# Substitutions in a minibinder against a glycerophosphodiester phosphodiesterase

The target was a glycerophosphodiester phosphodiesterase from Betaproteobacteria.

Target sequence: MHWPYPVGFAHRLGGALAPENTLAGLLLAHRLGVTAVECDVQLSADGVAVIAHDAELERTTSGNGALAAHTAAQLLQLDAGRHHHPAFAGEALPSLQKLAATLRRLGMAVNLELKPAGDARQMGQLCAAQIRQHWQGAALLPLVSSFSAEALAGVRQAAPELPLALLVEELNPARVAQAQALGCRALHVCHRALSAEWVAQLHGLGLAVMAWTVNQPQEMQCLRQWGVDMLCSDRPDRFDPAWAA

Starting binder: LAKIFSNPAMLTSPEGIEKFKKAVQILRNAYESDDDYTDEERAEKLEGIDIILKRIEEVLKNQ

Predicted structure:
């Protein structure tokens, strides 16, 4: 099985070293030698893809209330860095457009996690269109993941060329069948649900495996010995340099 | 710090890399002196930042 993505993915761009889901985190990860990152995608009220994890703004930004109730213009003016540390005051919440341009300039791979707030299929369709636009002509497309099978179905409908991954907390035959029915190339699995036997079984079905969120070096080593294809970590500083491919 | 950390051009020239290094040093000092972190939280932040600084030194030495 040919798998084009690096092993090490920095969770929410810079892991724990910077404010989550910020360009500051991305540049710090790049300076560590990391070549792949993971981040969270949501849609603004006016349908623009932006990078943030929570459905509400209060934990990671200067804003309040539902992210999906704000326009992109409102969201992009928020402080998204001070919550992590005052040293990051003024760090912005990124748009997908700005993130894509930066990743492509730096030659970095990305896993984009879709987090719908309403109609998940429509969210997947709208995100797929924007991803296609921003990665036009790229040699390596984003790996698009979601816990929402409906969001992934929407991506498949609008941009069938985008590789898909189903996120699961628990691993069982029904979730594997769901990933196969969606045409997923990978399963992204909570690392505690994995085993050497599960990794071998998933590979036998032609599915790549990402383990998340793995922060302890011994666990990273064990998962790699089982054949896990990708590791998502808050501690990209702990990756083996060989995992940058 | 935000203007430096959000500008990928800082990563493409020796002058930009030196500015980026100084910004990371300022960040290190900010983490080290922050009394709101537990000792464990601080140690983890500094561990990661020190690896970044080591990698920056390697880049500068090779150019």
């Amino acid at each position: 099985m040919h798998w084009p993505y690096p092993v090490g993915f920095a969770h929410r761009l810079g892991g724990a070293l910077a404010p989550e889901n910020t360009l500051a985190g991305l540049l710090l990860a790049h300076r560590l030698g990391v070549t792949a990152v993971e981040c969270d995608v949501q849609l603004s009220a006016d349908g623009v893809a932006v990078i943030a994890h929570d459905a509400e703004l209060e934990r990671t930004t200067s804003g309040n209330g539902a992210l999906a109730a704000h326009t992109a213009a409102q969201l992009l003016q928020l402080d998204a860095g001070r919550h992590h540390h005052p040293a990051f005051a003024g760090e912005a919440l990124p748009s997908l457009q700005k993130l894509a341009a930066t990743l492509r300039r730096l030659g970095m791979a990305v896993n984009l996690e879709l987090k719908p707030a309403g109609d998940a299929r429509q969210m997947g369709q709208l995100c797929a269109a924007q991803i296609r636009q921003h990665w036009q002509g790229a040699a390596l497309l984003p790996l698009v993941s979601s816990f929402s099978a409906e969001a992934l179905a929407g991506v498949r409908q609008a941009a069938p060329e985008l590789p898909l991954a189903l996120l699961v907390e628990e691993l069982n035959p029904a979730r594997v069948a769901q990933a196969q029915a969606l045409g997923c190339r990978a399963l992204h699995v909570c690392h505690r649900a994995l085993s050497a036997e599960w990794v071998a079984q998933l590979h036998g079905l032609g599915l790549a495996v990402m383990a998340w969120t793995v922060n302890q070096p011994q666990e990273m080593q064990c998962l790699r010995q089982w054949g896990v294809d990708m590791l998502c970590s808050d501690r990209p500083d702990r990756f083996d340099p060989a995992w940058a491919a | 710090l935000a203007k430096i950390f959000s500008n990928p051009a800082m990563l493409t020239s020796p002058e930009g890399i030196e500015k980026f290094k100084k910004a990371v040093q300022i960040l290190r000092n900010a983490y080290e002196s922050d009394d709101d972190y537990t000792d464990e939280e601080r140690a983890e932040k500094l561990e990661g930042i020190d690896i970044i600084l080591k990698r920056i030194e390697e880049v500068l030495k090779n150019q």

All structures and binding effects here were computed rather than measured, and they could be mistaken.

1. Given R55H, predicted binding dropped below that of the starting design, our first reference. In the binder's fourth helix, R55 had rested against target L32 and hydrogen-bonded to its backbone. Histidine did the same and also reached the backbone of target R31, while binder E44 gained a salt bridge to target R235. The contacts therefore did not explain the drop, and R55 stayed.

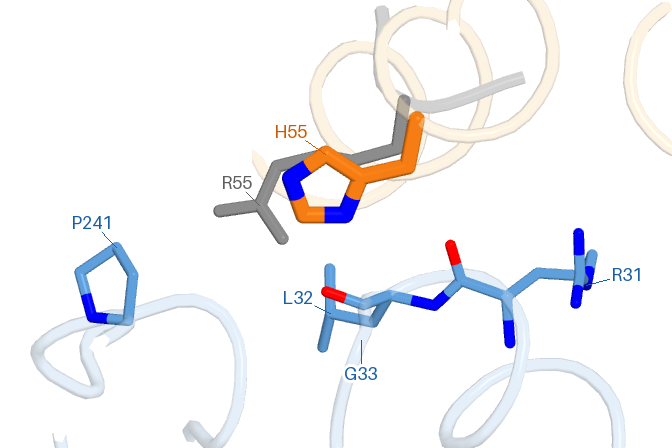
R55H is shown with the old side chain in gray, the new one in orange, and target R31, L32, G33 and P241 in blue. These views use one predicted model apiece and draw its polar contacts as dashes; some don't hold up in repeat predictions, and the text doesn't count them.

2. Carrying T12E, the modelled complex appeared more stable than the reference. The threonine, in the second helix, had only grazed target R105, whereas glutamate formed a salt bridge with it. A longer, negatively charged side chain probably suited that positive arginine better. T12E became part of the reference.

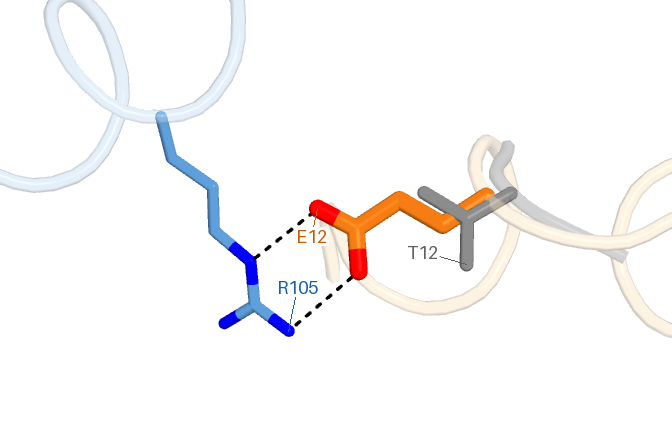
T12E is shown beside target R105.

3. When L27W was applied to the binder, predicted binding went down sharply. Binder L27, in the third helix, had lain against target F88, but with tryptophan the binder could not be placed reliably. The double ring may have been too bulky for a space that accommodated leucine. The reference was unchanged.

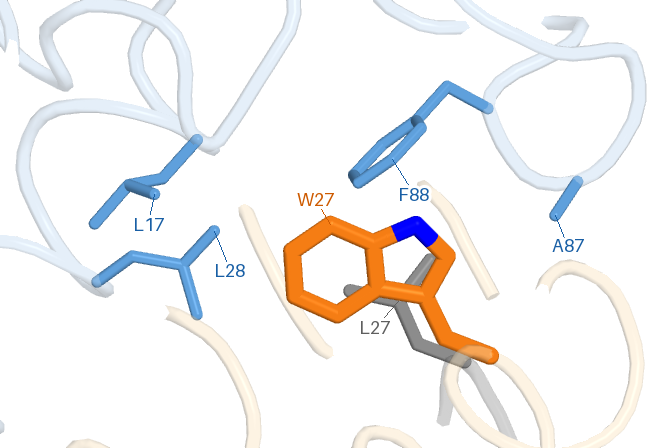
Binder L27W is shown with target L17, L28, A87 and F88.

4. With I52V introduced, what we saw was steady predicted binding. I52, in the fourth helix, had touched target L28 and L32, and the shorter valine held on to L32 alone. A slightly smaller hydrophobic side chain seemed sufficient here, but it offered no advantage, so isoleucine remained.

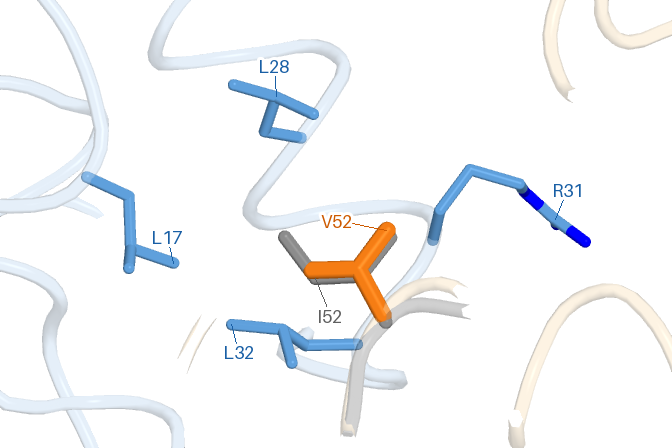
I52V is shown with target L17, L28, R31 and L32.

5. Given D34Q/I51V, computed binding rose. In the binder's loop, Q34 preserved the aspartate's hydrogen bond to target H85 and also settled against that residue. In the fourth helix, V51 met target L32 and D237, just as isoleucine had. Nearby, the backbone of binder A30 gained a hydrogen bond to target H85, while binder Y37 slipped from it. A better fit around that histidine was plausible, but neither substitution was tested alone. Both entered the reference.

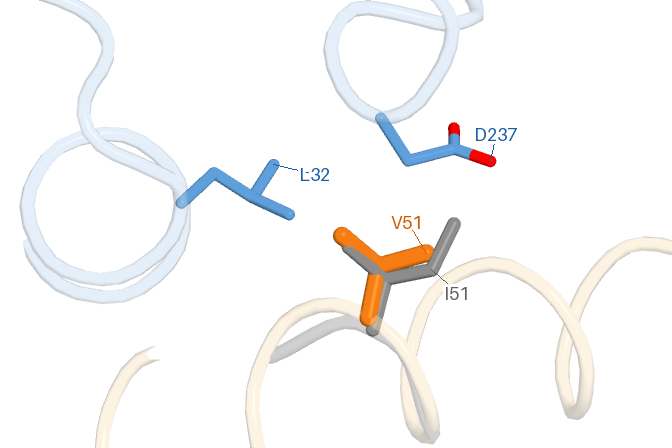
I51V is shown with target L32 and D237.

6. Carrying F5W/K45L, the modelled complex appeared about as stable as the reference. In the first helix, tryptophan covered target A24, L28 and F88, as phenylalanine had. In the fourth, leucine exchanged the lysine's hydrogen bond to the backbone of target A16 for a nonpolar contact with target L17. The substitutions could have been neutral or could have offset each other, and neither was kept.

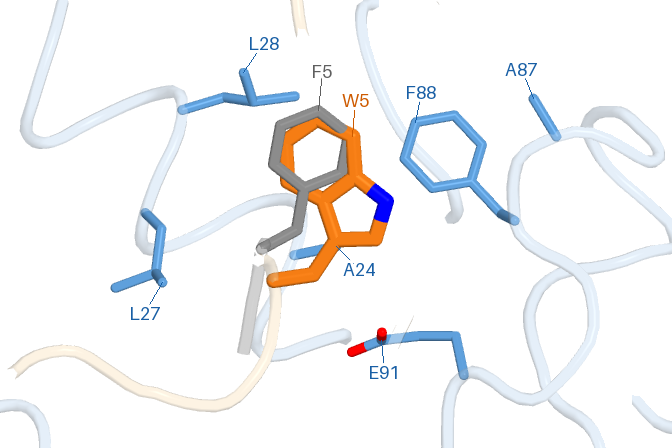
F5W is shown with target A24, L27, L28, A87, F88 and E91.

7. When I56K was applied, predicted binding stayed flat. The isoleucine, in the fourth helix, had leaned on target R31, which the similarly charged lysine hardly reached. Elsewhere, binder L11 lost target L27 and H30, while binder A2 and S6 picked up target E91 and L23, respectively. Such gains may have balanced the losses. I56 was retained.

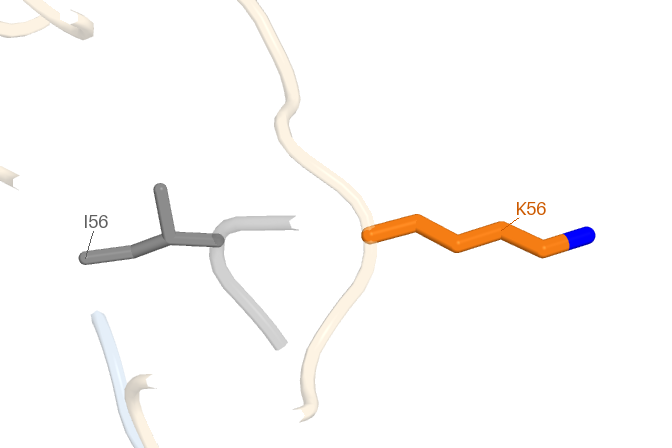
I56K is shown with the old binder laid onto the new pose and no target residue close enough to draw.

8. With I52E introduced, the prediction was for much looser binding. Where isoleucine had contacted target L28 and L32, glutamate left no dependable model of the complex. Since valine had been tolerated here, the likely problem was a charge buried against leucines, which could not replace the water it gave up. The reference stood.

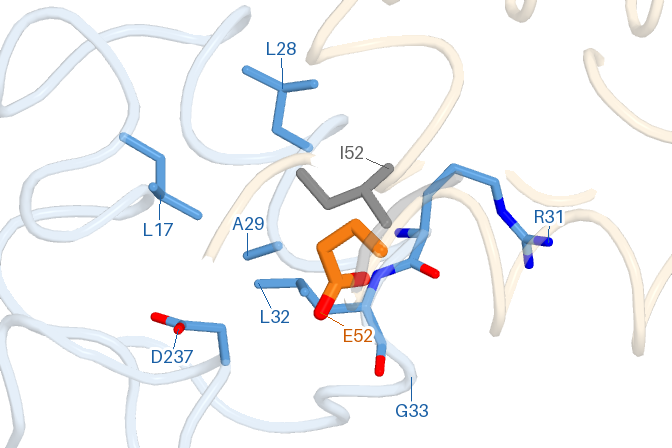
I52E is laid onto the earlier design's pose, with target residues including L28, R31, L32 and D237.

9. Given A30Q, computed binding stayed level. A30, in the third helix, had hydrogen-bonded to target H85 through its backbone, and glutamine lay against that histidine instead. Binder Y31 and E44 also lost touch with target F88 and R235, respectively. The longer side chain apparently brought no net benefit and was not carried forward.

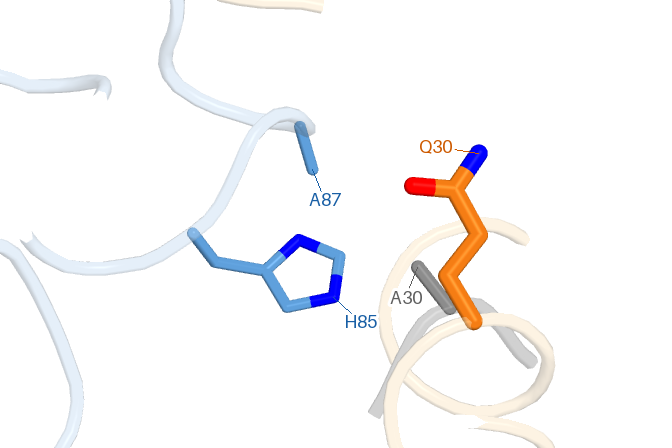
A30Q is shown with target H85 and A87.

10. Carrying Y37L/K45I, the complex was predicted to be about as stable as the reference. Binder Y37, in the loop, had only skimmed target H84 and H85, and leucine made no lasting contact. I45 gave up the lysine's hydrogen bond to the backbone of target A16. Binder Q34 also lost its hydrogen bond to target H85, though a new salt bridge from binder E44 to target R238 may have compensated. Neither substitution was adopted.

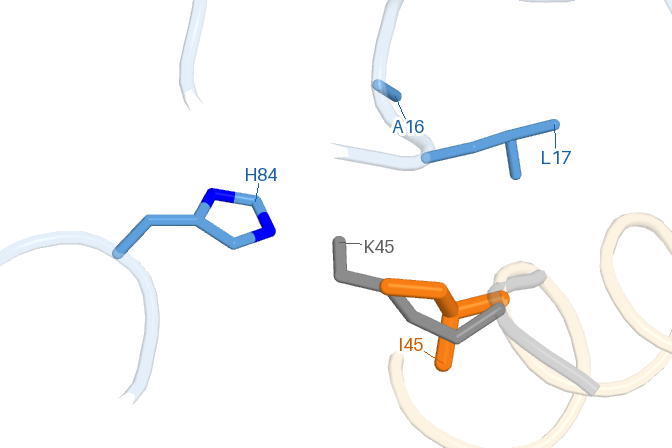
K45I is shown with target A16, L17 and H84.

11. When A9Y/L11Y was applied to the second helix, predicted binding went down. Y9 rested on target R105, which alanine had scarcely reached. Y11 kept the leucine's contacts with target L27 and H30 but traded target R31 for L106. The larger rings may have fitted this surface less comfortably, although the cost could not be assigned to either one. Both were set aside.

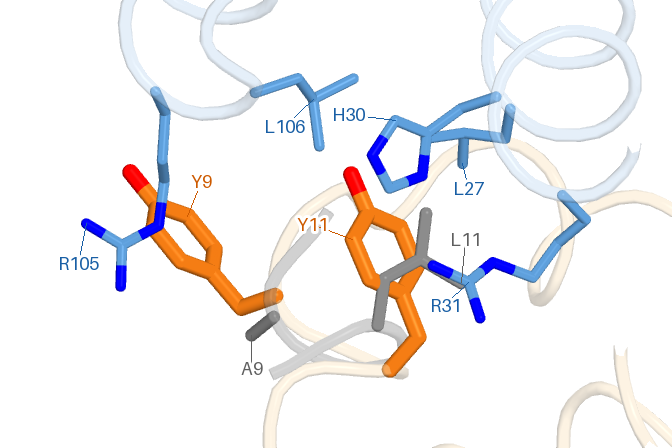
A9Y/L11Y is shown with target L27, H30, R31, R105 and L106.

12. With E12S introduced, what we saw was looser predicted binding. Glutamate had lain along target R105 and formed a salt bridge with it, while serine offered only a hydrogen bond. Both serine and the original threonine thus fared worse than glutamate, suggesting that charge and reach mattered more than polarity alone. E12 stayed.

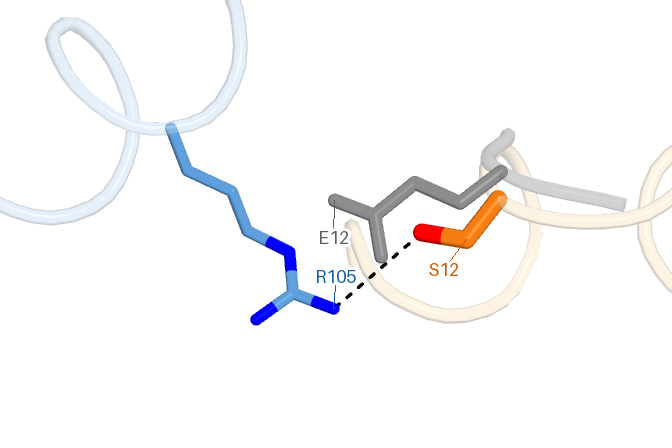
E12S is shown beside target R105.

13. Given E47R, computed binding dropped steeply. E47, in the fourth helix, had formed salt bridges with target R235 and R238, despite lying near the negative target D237. With arginine, no trustworthy arrangement of the complex emerged. Repulsion from the target's arginines probably outweighed any attraction to its aspartate, and the reference kept E47.

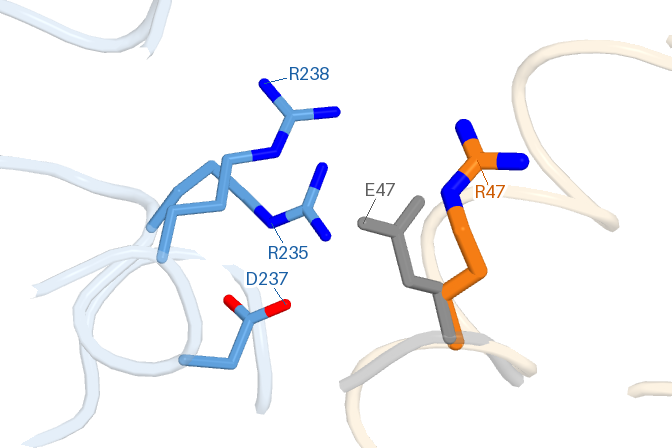
E47R is shown with target R235, D237 and R238.

14. Carrying F20I, the modelled complex appeared far less stable than the reference. From the third helix, F20 had spanned target L27, L28 and R31, but isoleucine reached only target L27. Hydrophobicity alone seemed insufficient, and the breadth of the aromatic ring was probably what this patch required. F20 remained.

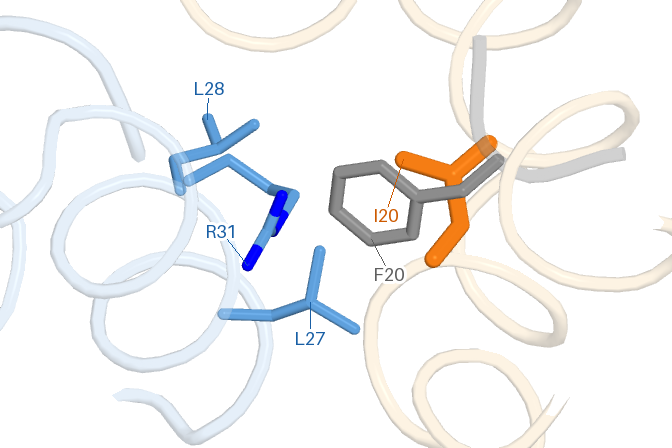
F20I is shown with target L27, L28 and R31.

15. When F5L was applied, predicted binding went up. Leucine retained target F88 but gave up the phenylalanine's contacts with target A24 and L28, so its own contacts did not explain the gain. However, binder A2 now met target F88 and E91, and binder S6 met target L23. The smaller side chain may have let the first helix settle more favorably. F5L joined the reference.

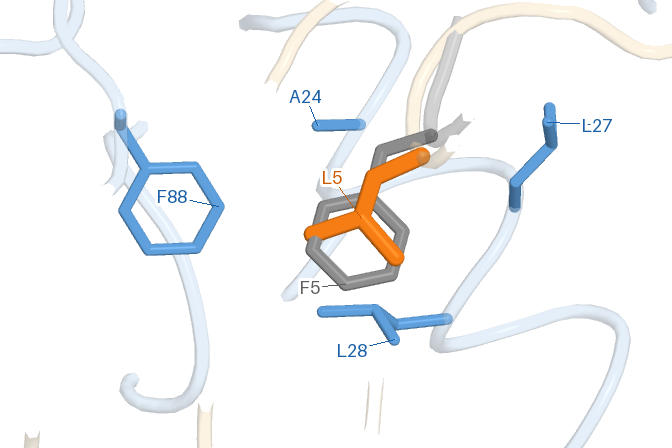
F5L is shown with target A24, L27, L28 and F88.

16. With I49W introduced, the prediction was for far looser binding. I49, in the fourth helix, had only brushed target L17, whereas tryptophan reached target L28 and F88. Meanwhile, binder A2 lost target F88 and E91, and binder S6 lost target A24, although other contacts formed. The large ring may have disturbed the seating of the first helix, and it was not kept.

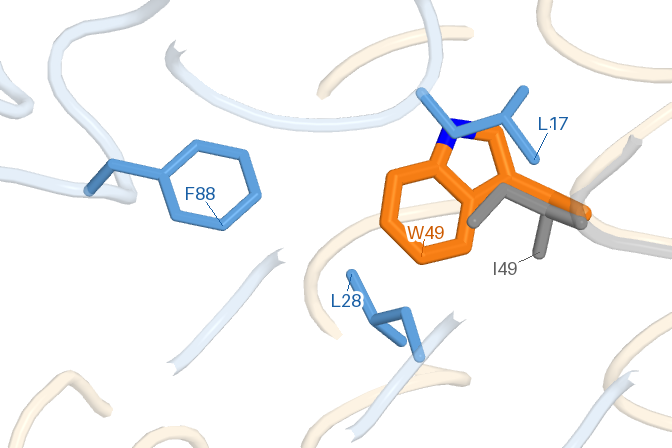
I49W is shown with target L17, L28 and F88.

The best design overall carried F5L/T12E/D34Q/I51V. Its predicted binding was far better than that of the starting design, and its interface was modelled with confidence.

Final binder: LAKILSNPAMLESPEGIEKFKKAVQILRNAYESQDDYTDEERAEKLEGIDVILKRIEEVLKNQ

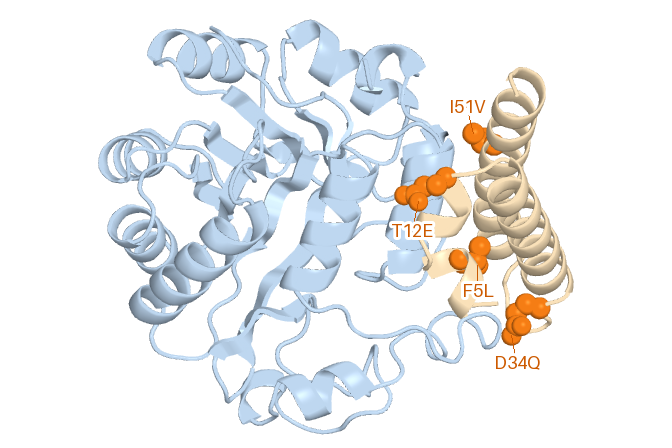
The final complex is shown with the target in pale blue, the binder in pale orange, and the side chains that differ from the start as orange spheres.

So what did this target want from a binder? The predictions favored a carefully sized hydrophobic center against target L27, L28, L32 and F88. On the binder, that meant phenylalanine at 20, leucine at 5 and 27, and isoleucine or valine at 52. Around this center, they favored acidic side chains facing arginines, with binder E12 at target R105 and binder E47 near target R235 and R238. Binder Q34, at target H85, and binder V51, at target L32, were favored as a pair, and arginine was preferred to histidine at binder position 55. Binder Y31 hydrogen-bonded to target H84 and the backbone of target L17, but its importance was never tested.

Binder positions 30, 37, 45 and 56 tolerated the substitutions tried, some of them only tested in pairs. The predictions went against a short neutral side chain at 12 and paired tyrosines at 9 and 11. They went most strongly against tryptophan at 27 or 49, a negative charge at 52, a positive charge at 47, and isoleucine in place of the ring at 20. Overall, they favored matching size and charge over simply adding contacts.